Redesigning a nanobody against RsfS

The target is the ribosomal silencing factor RsfS from an unclassified Elusimicrobiota bacterium.

Target sequence: MENTTKKIAPITLAKEAARLFWGKKGKKIVVLNVHKLTTIADYIVIGTVESSVQMATVYDFIAAHFKQKGCFQIERQQTKVEQSPNWRIMDYGSVIVNIMTQPTREFYSLEKIWHKARKLTFR

Starting nanobody, numbered sequentially rather than by an antibody scheme: QVQLQESGGGLVQAGGSLRLSCVASGRSISSDYMVWFRQAPGKERKFVAAILEGLTESAESVKGRFTISRDNAKNTVHLQMNSLKPEDTAVYYCHSFGINGQGPYWGKGTQVTVSS

Predicted structure:
Amino acid sequence: MENTTKKIAPITLAKEAARLFWGKKGKKIVVLNVHKLTTIADYIVIGTVESSVQMATVYDFIAAHFKQKGCFQIERQQTKVEQSPNWRIMDYGSVIVNIMTQPTREFYSLEKIWHKARKLTFR
Amino acid sequence: QVQLQESGGGLVQAGGSLRLSCVASGRSISSDYMVWFRQAPGKERKFVAAILEGLTESAESVKGRFTISRDNAKNTVHLQMNSLKPEDTAVYYCHSFGINGQGPYWGKGTQVTVSS
Repeated sequence: MENTTKKIAPITLAKEAARLFWGKKGKKIVVLNVHKLTTIADYIVIGTVESSVQMATVYDFIAAHFKQKGCFQIERQQTKVEQSPNWRIMDYGSVIVNIMTQPTREFYSLEKIWHKARKLTFR
Repeated sequence: QVQLQESGGGLVQAGGSLRLSCVASGRSISSDYMVWFRQAPGKERKFVAAILEGLTESAESVKGRFTISRDNAKNTVHLQMNSLKPEDTAVYYCHSFGINGQGPYWGKGTQVTVSS
């Protein structure tokens, strides 16, 4: 951020995040256009990891990629809650990336609430 | 500090109705992913219904019988449970999660017992 700042279109950010997720062997990766469904974001990315090591790998890979492009996660503090070992969220404002284990993804049924969202291709 | 408090549970005969409430304090839940879960004796917690803004989703086993809703002015989520069956007997938990990273928060649960 301090030395370079570039605008990345939200759709491009979402698709790049999904490709990076896929590149680290993430499973069941979806990119959802939620622009007309919620005020919180334009795109939701959801993908599955199989271990805490893979979760950290995916998280760090995506974060480093966007940091190099001058894109940083939004820090939303009044309160920071302890990160779940089974679900990590990367909030880039218009794009929110969800990194989840399969049991957690099933437990919350998160993507079912988005059943009306258009799924985008990212490969 | 965020607190969730459920109420409205109790004993009801099969075919009856109950309305659960979950009152939140410490933050507005108007943009949170609000979920009801239930835990039957000897079973794991299972998803029942969720609401995010105006969007709702329910487990297949309760579709048509349970309706989740929210009252943002009272910072409250409701679960209207109709046509209750003995298999609906469980502790019902309110759960709050900010889709942008805040949470998770759990209530202490409210018991629902449906007798035949």

All structures and effects on binding described here are computed predictions, not laboratory measurements.

1. Q: How does the L55F, I99M variant fare against the starting design, our first incumbent? A: It is predicted to fare worse. In CDR3, Met99 keeps the contact with target Ile40 and adds Leu110. In CDR2, however, Phe55 abandons target Ile113 and Trp114 for Leu37, and losing that hydrophobic contact may outweigh the gain.

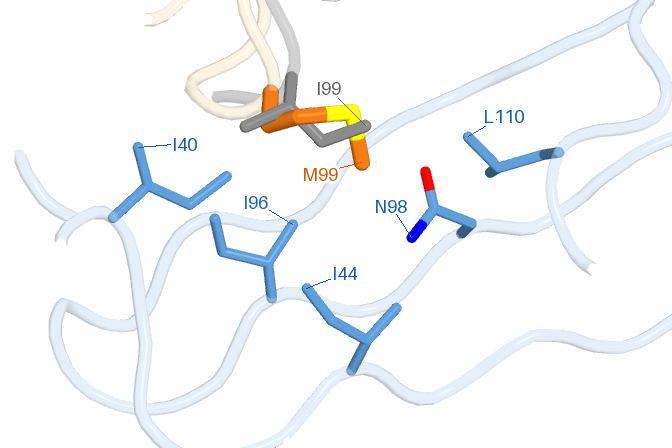
I99M near target Ile40 and Leu110, with the old side chain gray, the new one orange and target residues blue. Only one of the repeated predictions is pictured each time, with dashes for its possible hydrogen bonds; a bond that most other predictions lack is treated as absent in the text.

2. Q: True or false: Q102E would outperform the incumbent. A: False, the model has them tied. Gln102 in CDR3 only grazes target Arg76, Thr79 and Val81, and glutamate grazes the last two. The added charge seems to find no partner.

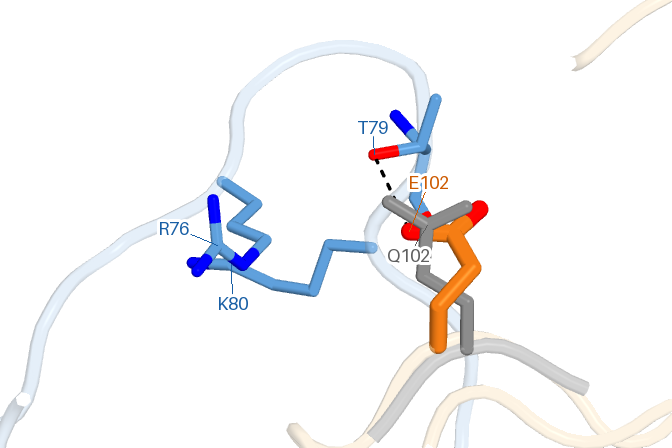
Q102E near target Arg76, Thr79 and Lys80.

3. Q: Would I99M with P104K make a stronger or weaker binder? A: Stronger, by prediction, and both changes are kept. The long, flexible Met99 again spans target Ile40 and Leu110. Lys104 makes a backbone hydrogen bond to target Glu82, whereas proline, which has no backbone NH, only brushed Val81 and Tyr108. Either change could be responsible.

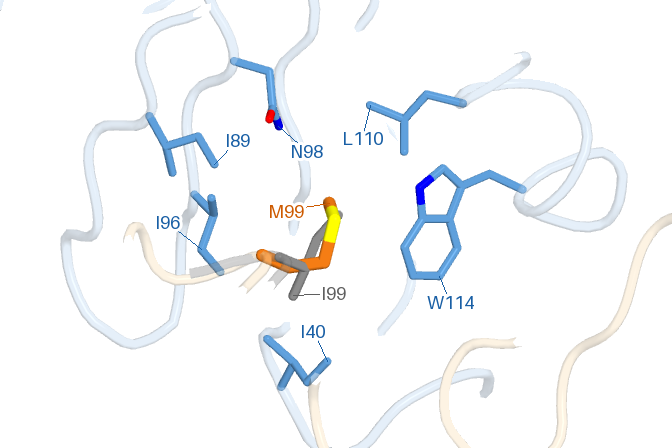
I99M among target Ile40, Leu110 and Trp114.

4. Q: How should Y33G with F97Q rank against the incumbent? A: Far below it in predicted binding. Tyr33 in CDR1 hydrogen-bonds to the backbone of target Tyr108 and lies against Leu110 and Ile113, while Phe97 in CDR3 meets target Trp87 and Tyr108. With both rings gone, the model cannot place the nanobody reliably.

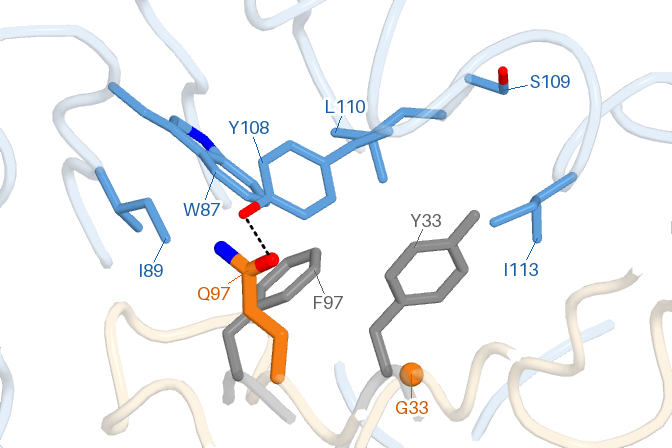
Y33G and F97Q near target Trp87, Tyr108, Leu110 and Ile113.

5. Q: How does G103E fare? A: Better, the model predicts, so it becomes the incumbent. Gly103 in CDR3 skims target Glu82, and the glutamate has no consistent target contact, so the contacts do not explain the gain.

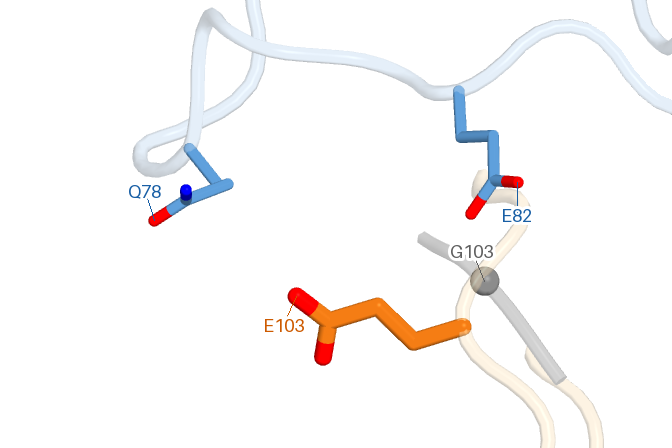
G103E near target Gln78 and Glu82.

6. Q: True or false: S58Y with M99L would beat the incumbent. A: False, it is expected to underperform. CDR2 position 58 makes no lasting target contact with either side chain. Leu99 keeps target Leu110 but trades Ile40 for Trp87. Which change does the harm is unclear.

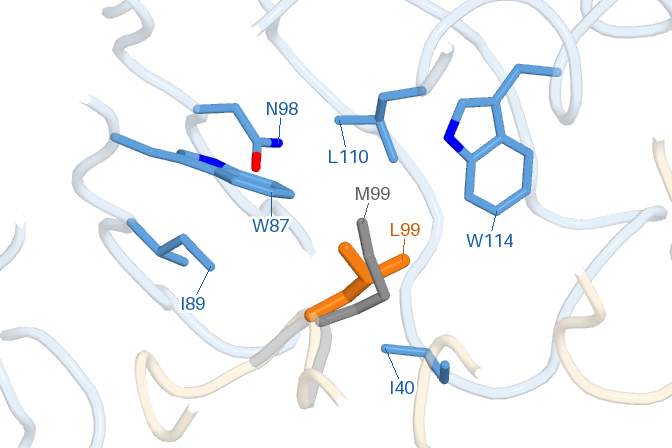
M99L among target Ile40, Trp87 and Leu110.

7. Q: Would N100Q with G101S strengthen or weaken binding? A: Neither; the prediction is comparable, and the incumbent stays. In CDR3, Gln100 still rests against target Arg76 but loses asparagine's backbone hydrogen bond to it and the contact with Asp91. Ser101 stays clear of the target. Binder Tyr33 gains packing with target Tyr108, perhaps compensating.

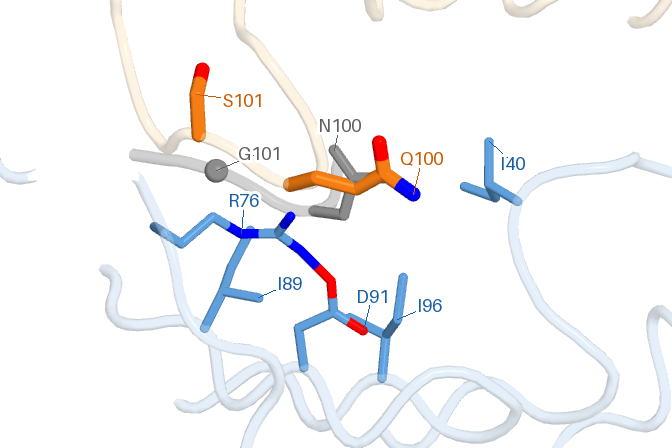
N100Q and G101S near target Arg76, Ile89 and Asp91.

8. Q: Where should the I51Y, E57D, G101P variant rank? A: Far below the incumbent, as modelled. In CDR2, Tyr51 remains peripheral, and the shorter Asp57 loses glutamate's hydrogen bond to target His115. Pro101 gains target Trp87 and Ile89, but binder Asn100 loses its backbone bond to target Arg76, possibly because proline constrains the loop.

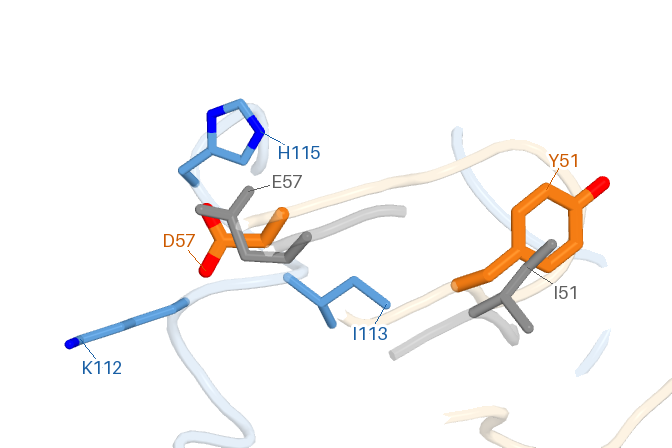
E57D and I51Y near target Lys112, Ile113 and His115.

9. Q: How does L55I with G101Y fare? A: Far worse, by prediction. Ile55 touches the same target residues as leucine (Leu37, Ile113 and Trp114), and Tyr101 adds Arg76. The contacts offer no explanation, though branching near the backbone or a bulky ring could strain either loop.

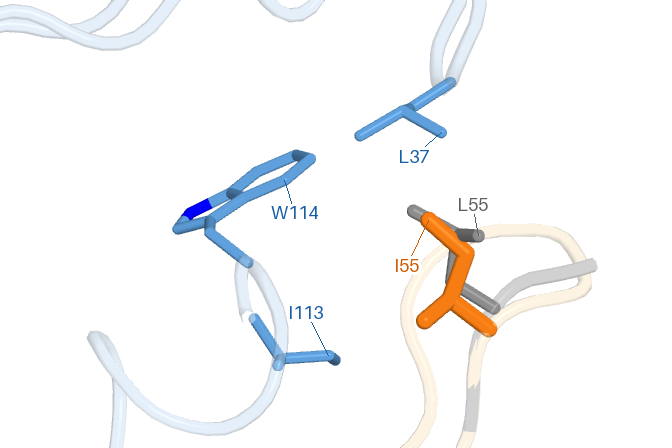
L55I beside target Leu37, Ile113 and Trp114.

10. Q: True or false: Y33W, A50E and F97L together would outperform the incumbent. A: False, they are predicted to fall far short. Trp33 keeps its hydrophobic neighbors but lacks tyrosine's hydroxyl and loses the bond to the target's Tyr108 backbone. Glu50 in CDR2 presses a charge against target Ile113, a likely mismatch. Leu97 still reaches target Trp87 and adds Tyr108.

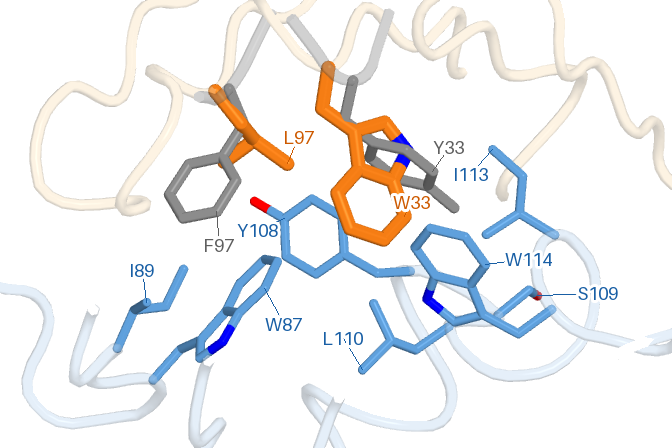
Y33W and F97L near target Trp87, Tyr108, Leu110 and Ile113.

11. Q: Would Y33E with F97I give a stronger or weaker binder? A: Much weaker, according to the model, which finds no dependable binding position. Glutamate probably suits target Leu110 and Ile113 poorly, and isoleucine offers Trp87 no aromatic face. As in step 4, the two effects cannot be separated.

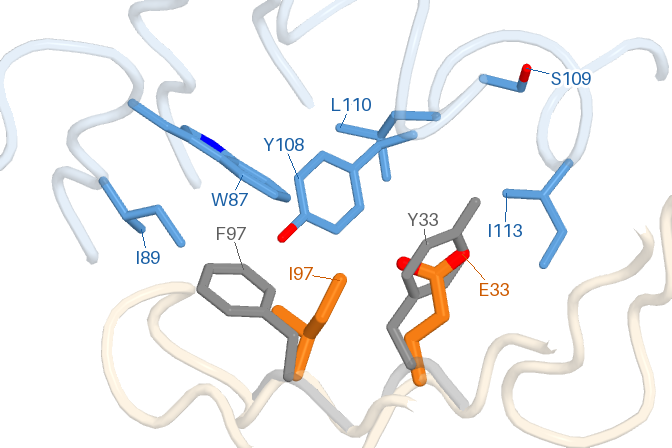
Y33E and F97I laid onto the incumbent's pose, near target Trp87, Tyr108 and Leu110.

12. Q: How should S31I with N100G rank? A: Far below the incumbent in the prediction. Ile31 in CDR1 makes firmer contact with target Ile40. But Gly100 gives up asparagine's backbone bond to target Arg76 and its packing with Arg76 and Asp91, which may leave CDR3 poorly anchored.

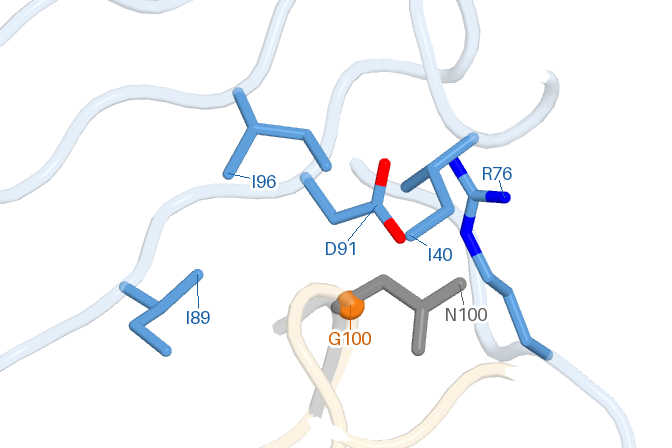
N100G near target Arg76, Asp91 and Ile96.

13. Q: How does the E57S, M99L, G101S variant fare? A: It is predicted to fare better, and all three changes carry forward. Ser57 keeps target Lys112 and Ile113 without the His115 bond, and Ser101 only grazes Arg76. Unlike in step 6, Leu99 holds target Ile40 as well as Trp87 and Leu110. Binder Tyr33 and Asn100 add hydrogen bonds to the target's Ser109 backbone and Asp91, respectively. The gain may reflect a better overall fit.

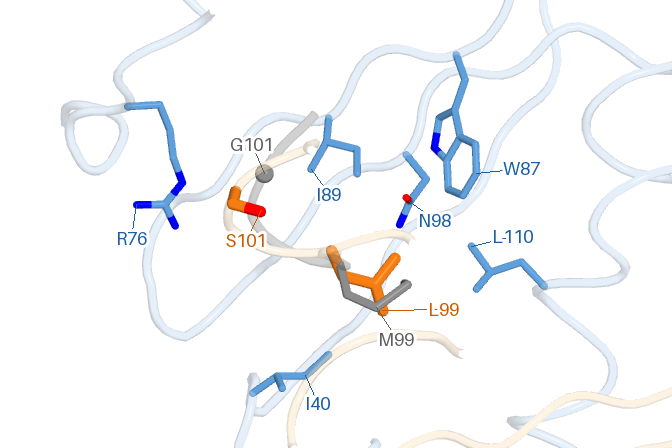
M99L and G101S near target Ile40, Arg76, Trp87 and Leu110.

14. Q: True or false: I51V, L55K and T56G would improve on the incumbent. A: False, computed binding is weaker. CDR2 positions 51 and 56 remain marginal. Lys55 loses target Trp114 and brings a charge to a greasy patch, a plausible cause. Binder Tyr33 also loses target Ile113, and binder Asn100 its bond to Asp91.

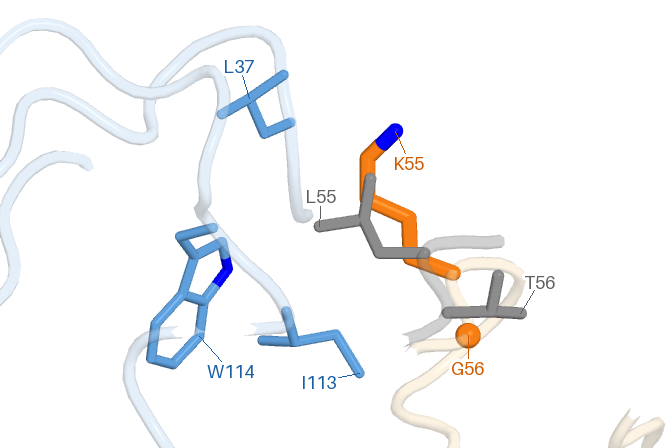
L55K and T56G near target Leu37, Ile113 and Trp114.

15. Q: Would A50I with L55F bind more strongly or more weakly? A: Far more weakly, by prediction. Ile50 presses on target Ile113, which alanine only brushed, and Phe55 exchanges target Leu37 and Trp114 for Ile40. The nanobody shifts, and its Tyr33 loses both hydrogen bonds to the target backbone. The added bulk seems to push it out of register.

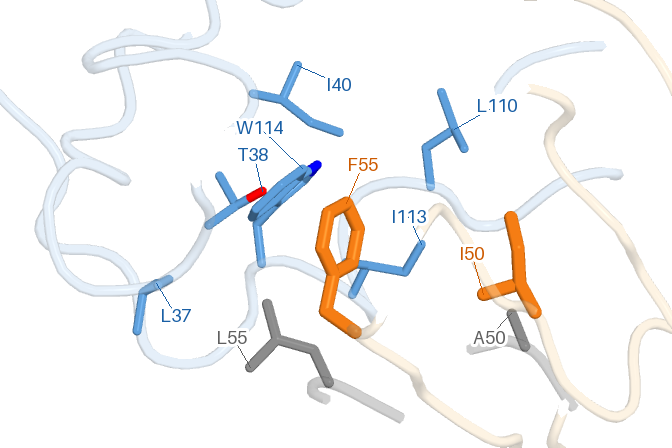
A50I and L55F near target Leu37, Ile40, Ile113 and Trp114.

16. Q: Where does the I51L, E53S, N100A variant rank? A: Below the incumbent, as computed. Leu51 stays peripheral. Glu53 in CDR2 hydrogen-bonds to target Thr38, Thr39 and the Thr39 backbone, while the short serine reaches only Thr38. Ala100 loses the bonds to target Arg76 and Asp91. Both polar losses could contribute.

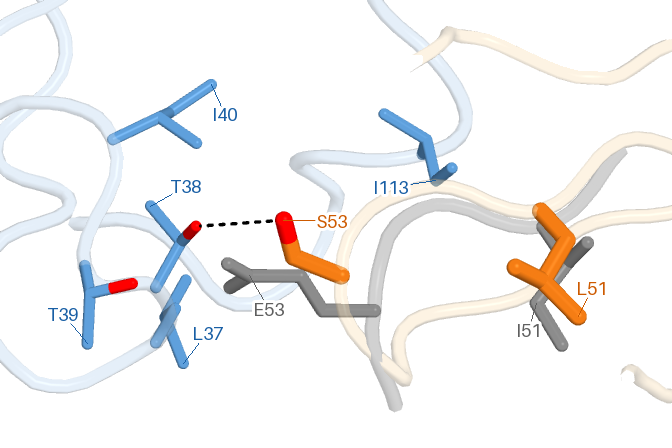
E53S and I51L near target Thr38, Thr39 and Ile113.

17. Q: How does N100Q with Q102G fare? A: Better in the model, and both changes are kept. Gln100 leaves target Arg76 and Asp91 to lie against Ile40 and hydrogen-bond to its backbone. Gly102 surrenders glutamine's bond to the target's Ile89 backbone, while binder Arg45 and Phe97 regain target Phe107 and Tyr108, respectively. Since N100Q was part of a tie in step 7, glycine's flexibility may help the loop resettle.

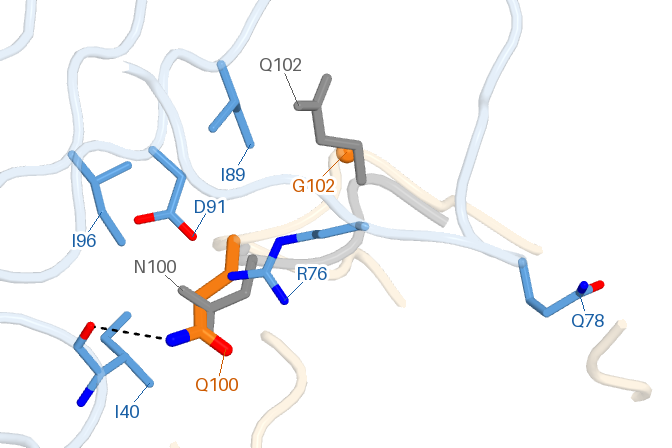
N100Q and Q102G near target Ile40, Arg76, Ile89 and Asp91.

18. Q: True or false: S57P with S58D would outperform the incumbent. A: False, it is predicted to underperform. Pro57 keeps target Lys112 and Ile113, and Asp58 only skims Lys112, forming no salt bridge. Binder Tyr33 loses its bond to the target's Ser109 backbone and binder Leu99 loses Leu110, suggesting a disturbance beyond CDR2.

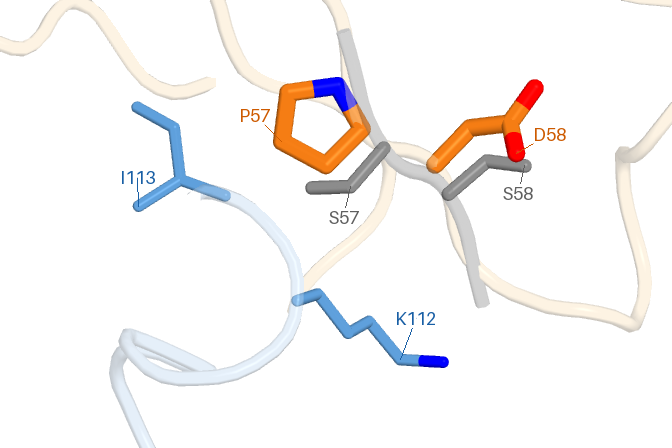
S57P and S58D beside target Lys112 and Ile113.

19. Q: Would E103Y make a stronger or weaker binder? A: Neither; predicted binding is comparable, so Glu103 stays. Glutamate now rests against target Val81, and tyrosine moves to Glu82. This position apparently does not need a negative charge.

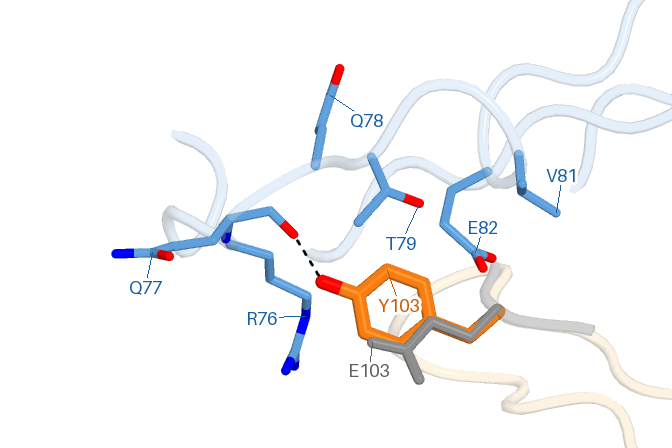
E103Y near target Val81 and Glu82.

The best design overall comes from step 17. It carries E57S, I99L, N100Q, G101S, Q102G, G103E and P104K, has a confidently modelled interface, and is predicted to bind far better than the start.

Final sequence: QVQLQESGGGLVQAGGSLRLSCVASGRSISSDYMVWFRQAPGKERKFVAAILEGLTSSAESVKGRFTISRDNAKNTVHLQMNSLKPEDTAVYYCHSFGLQSGEKYWGKGTQVTVSS

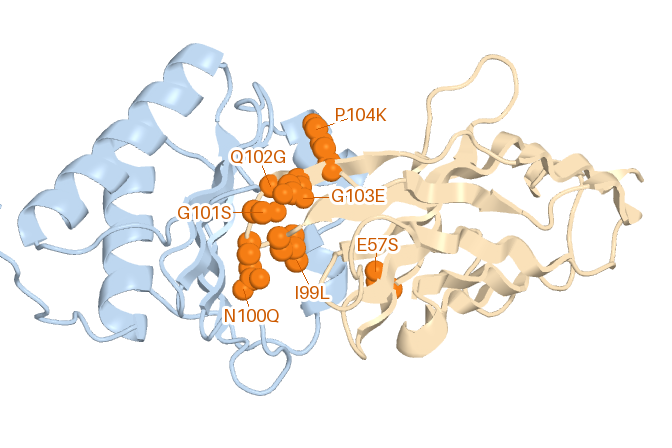
The final complex, with the target pale blue, the binder pale orange and side chains that differ from the start as orange spheres.

What does this target want? The predictions favor an aromatic and hydrophobic center. Binder Tyr33 covers target Tyr108, Leu110 and Ile113 while bonding to the Tyr108 and Ser109 backbone, and binder Phe97 meets target Trp87, Ile89 and Tyr108. Every joint replacement of the pair scores far worse. Binder Leu52 and Leu55 cover target Ile113 and Trp114, and a flexible hydrophobic residue at binder position 99, leucine or methionine, bridges target Ile40 and Leu110. The binder's Phe37, Arg45, Phe47, His95 and Trp106, never varied, surround target residues 107 to 109.

Around that center, the predictions favor polar side chains with enough reach: binder Glu53 for target Thr38 and Thr39, and an amide at binder position 100, ending as glutamine against the target's Ile40 backbone. Binder Glu60 adds a salt bridge to target Lys112. Small residues suit binder positions 57, 101 and 102 in the best design, and 103 accepts glutamate or tyrosine.

The predictions argue against enlarging binder Ala50, replacing Leu55, shortening Glu53, trimming position 100 to glycine or alanine, and placing proline at 57 or 101 or tyrosine at 101. Each was tried only alongside other changes, so these cautions are inferences.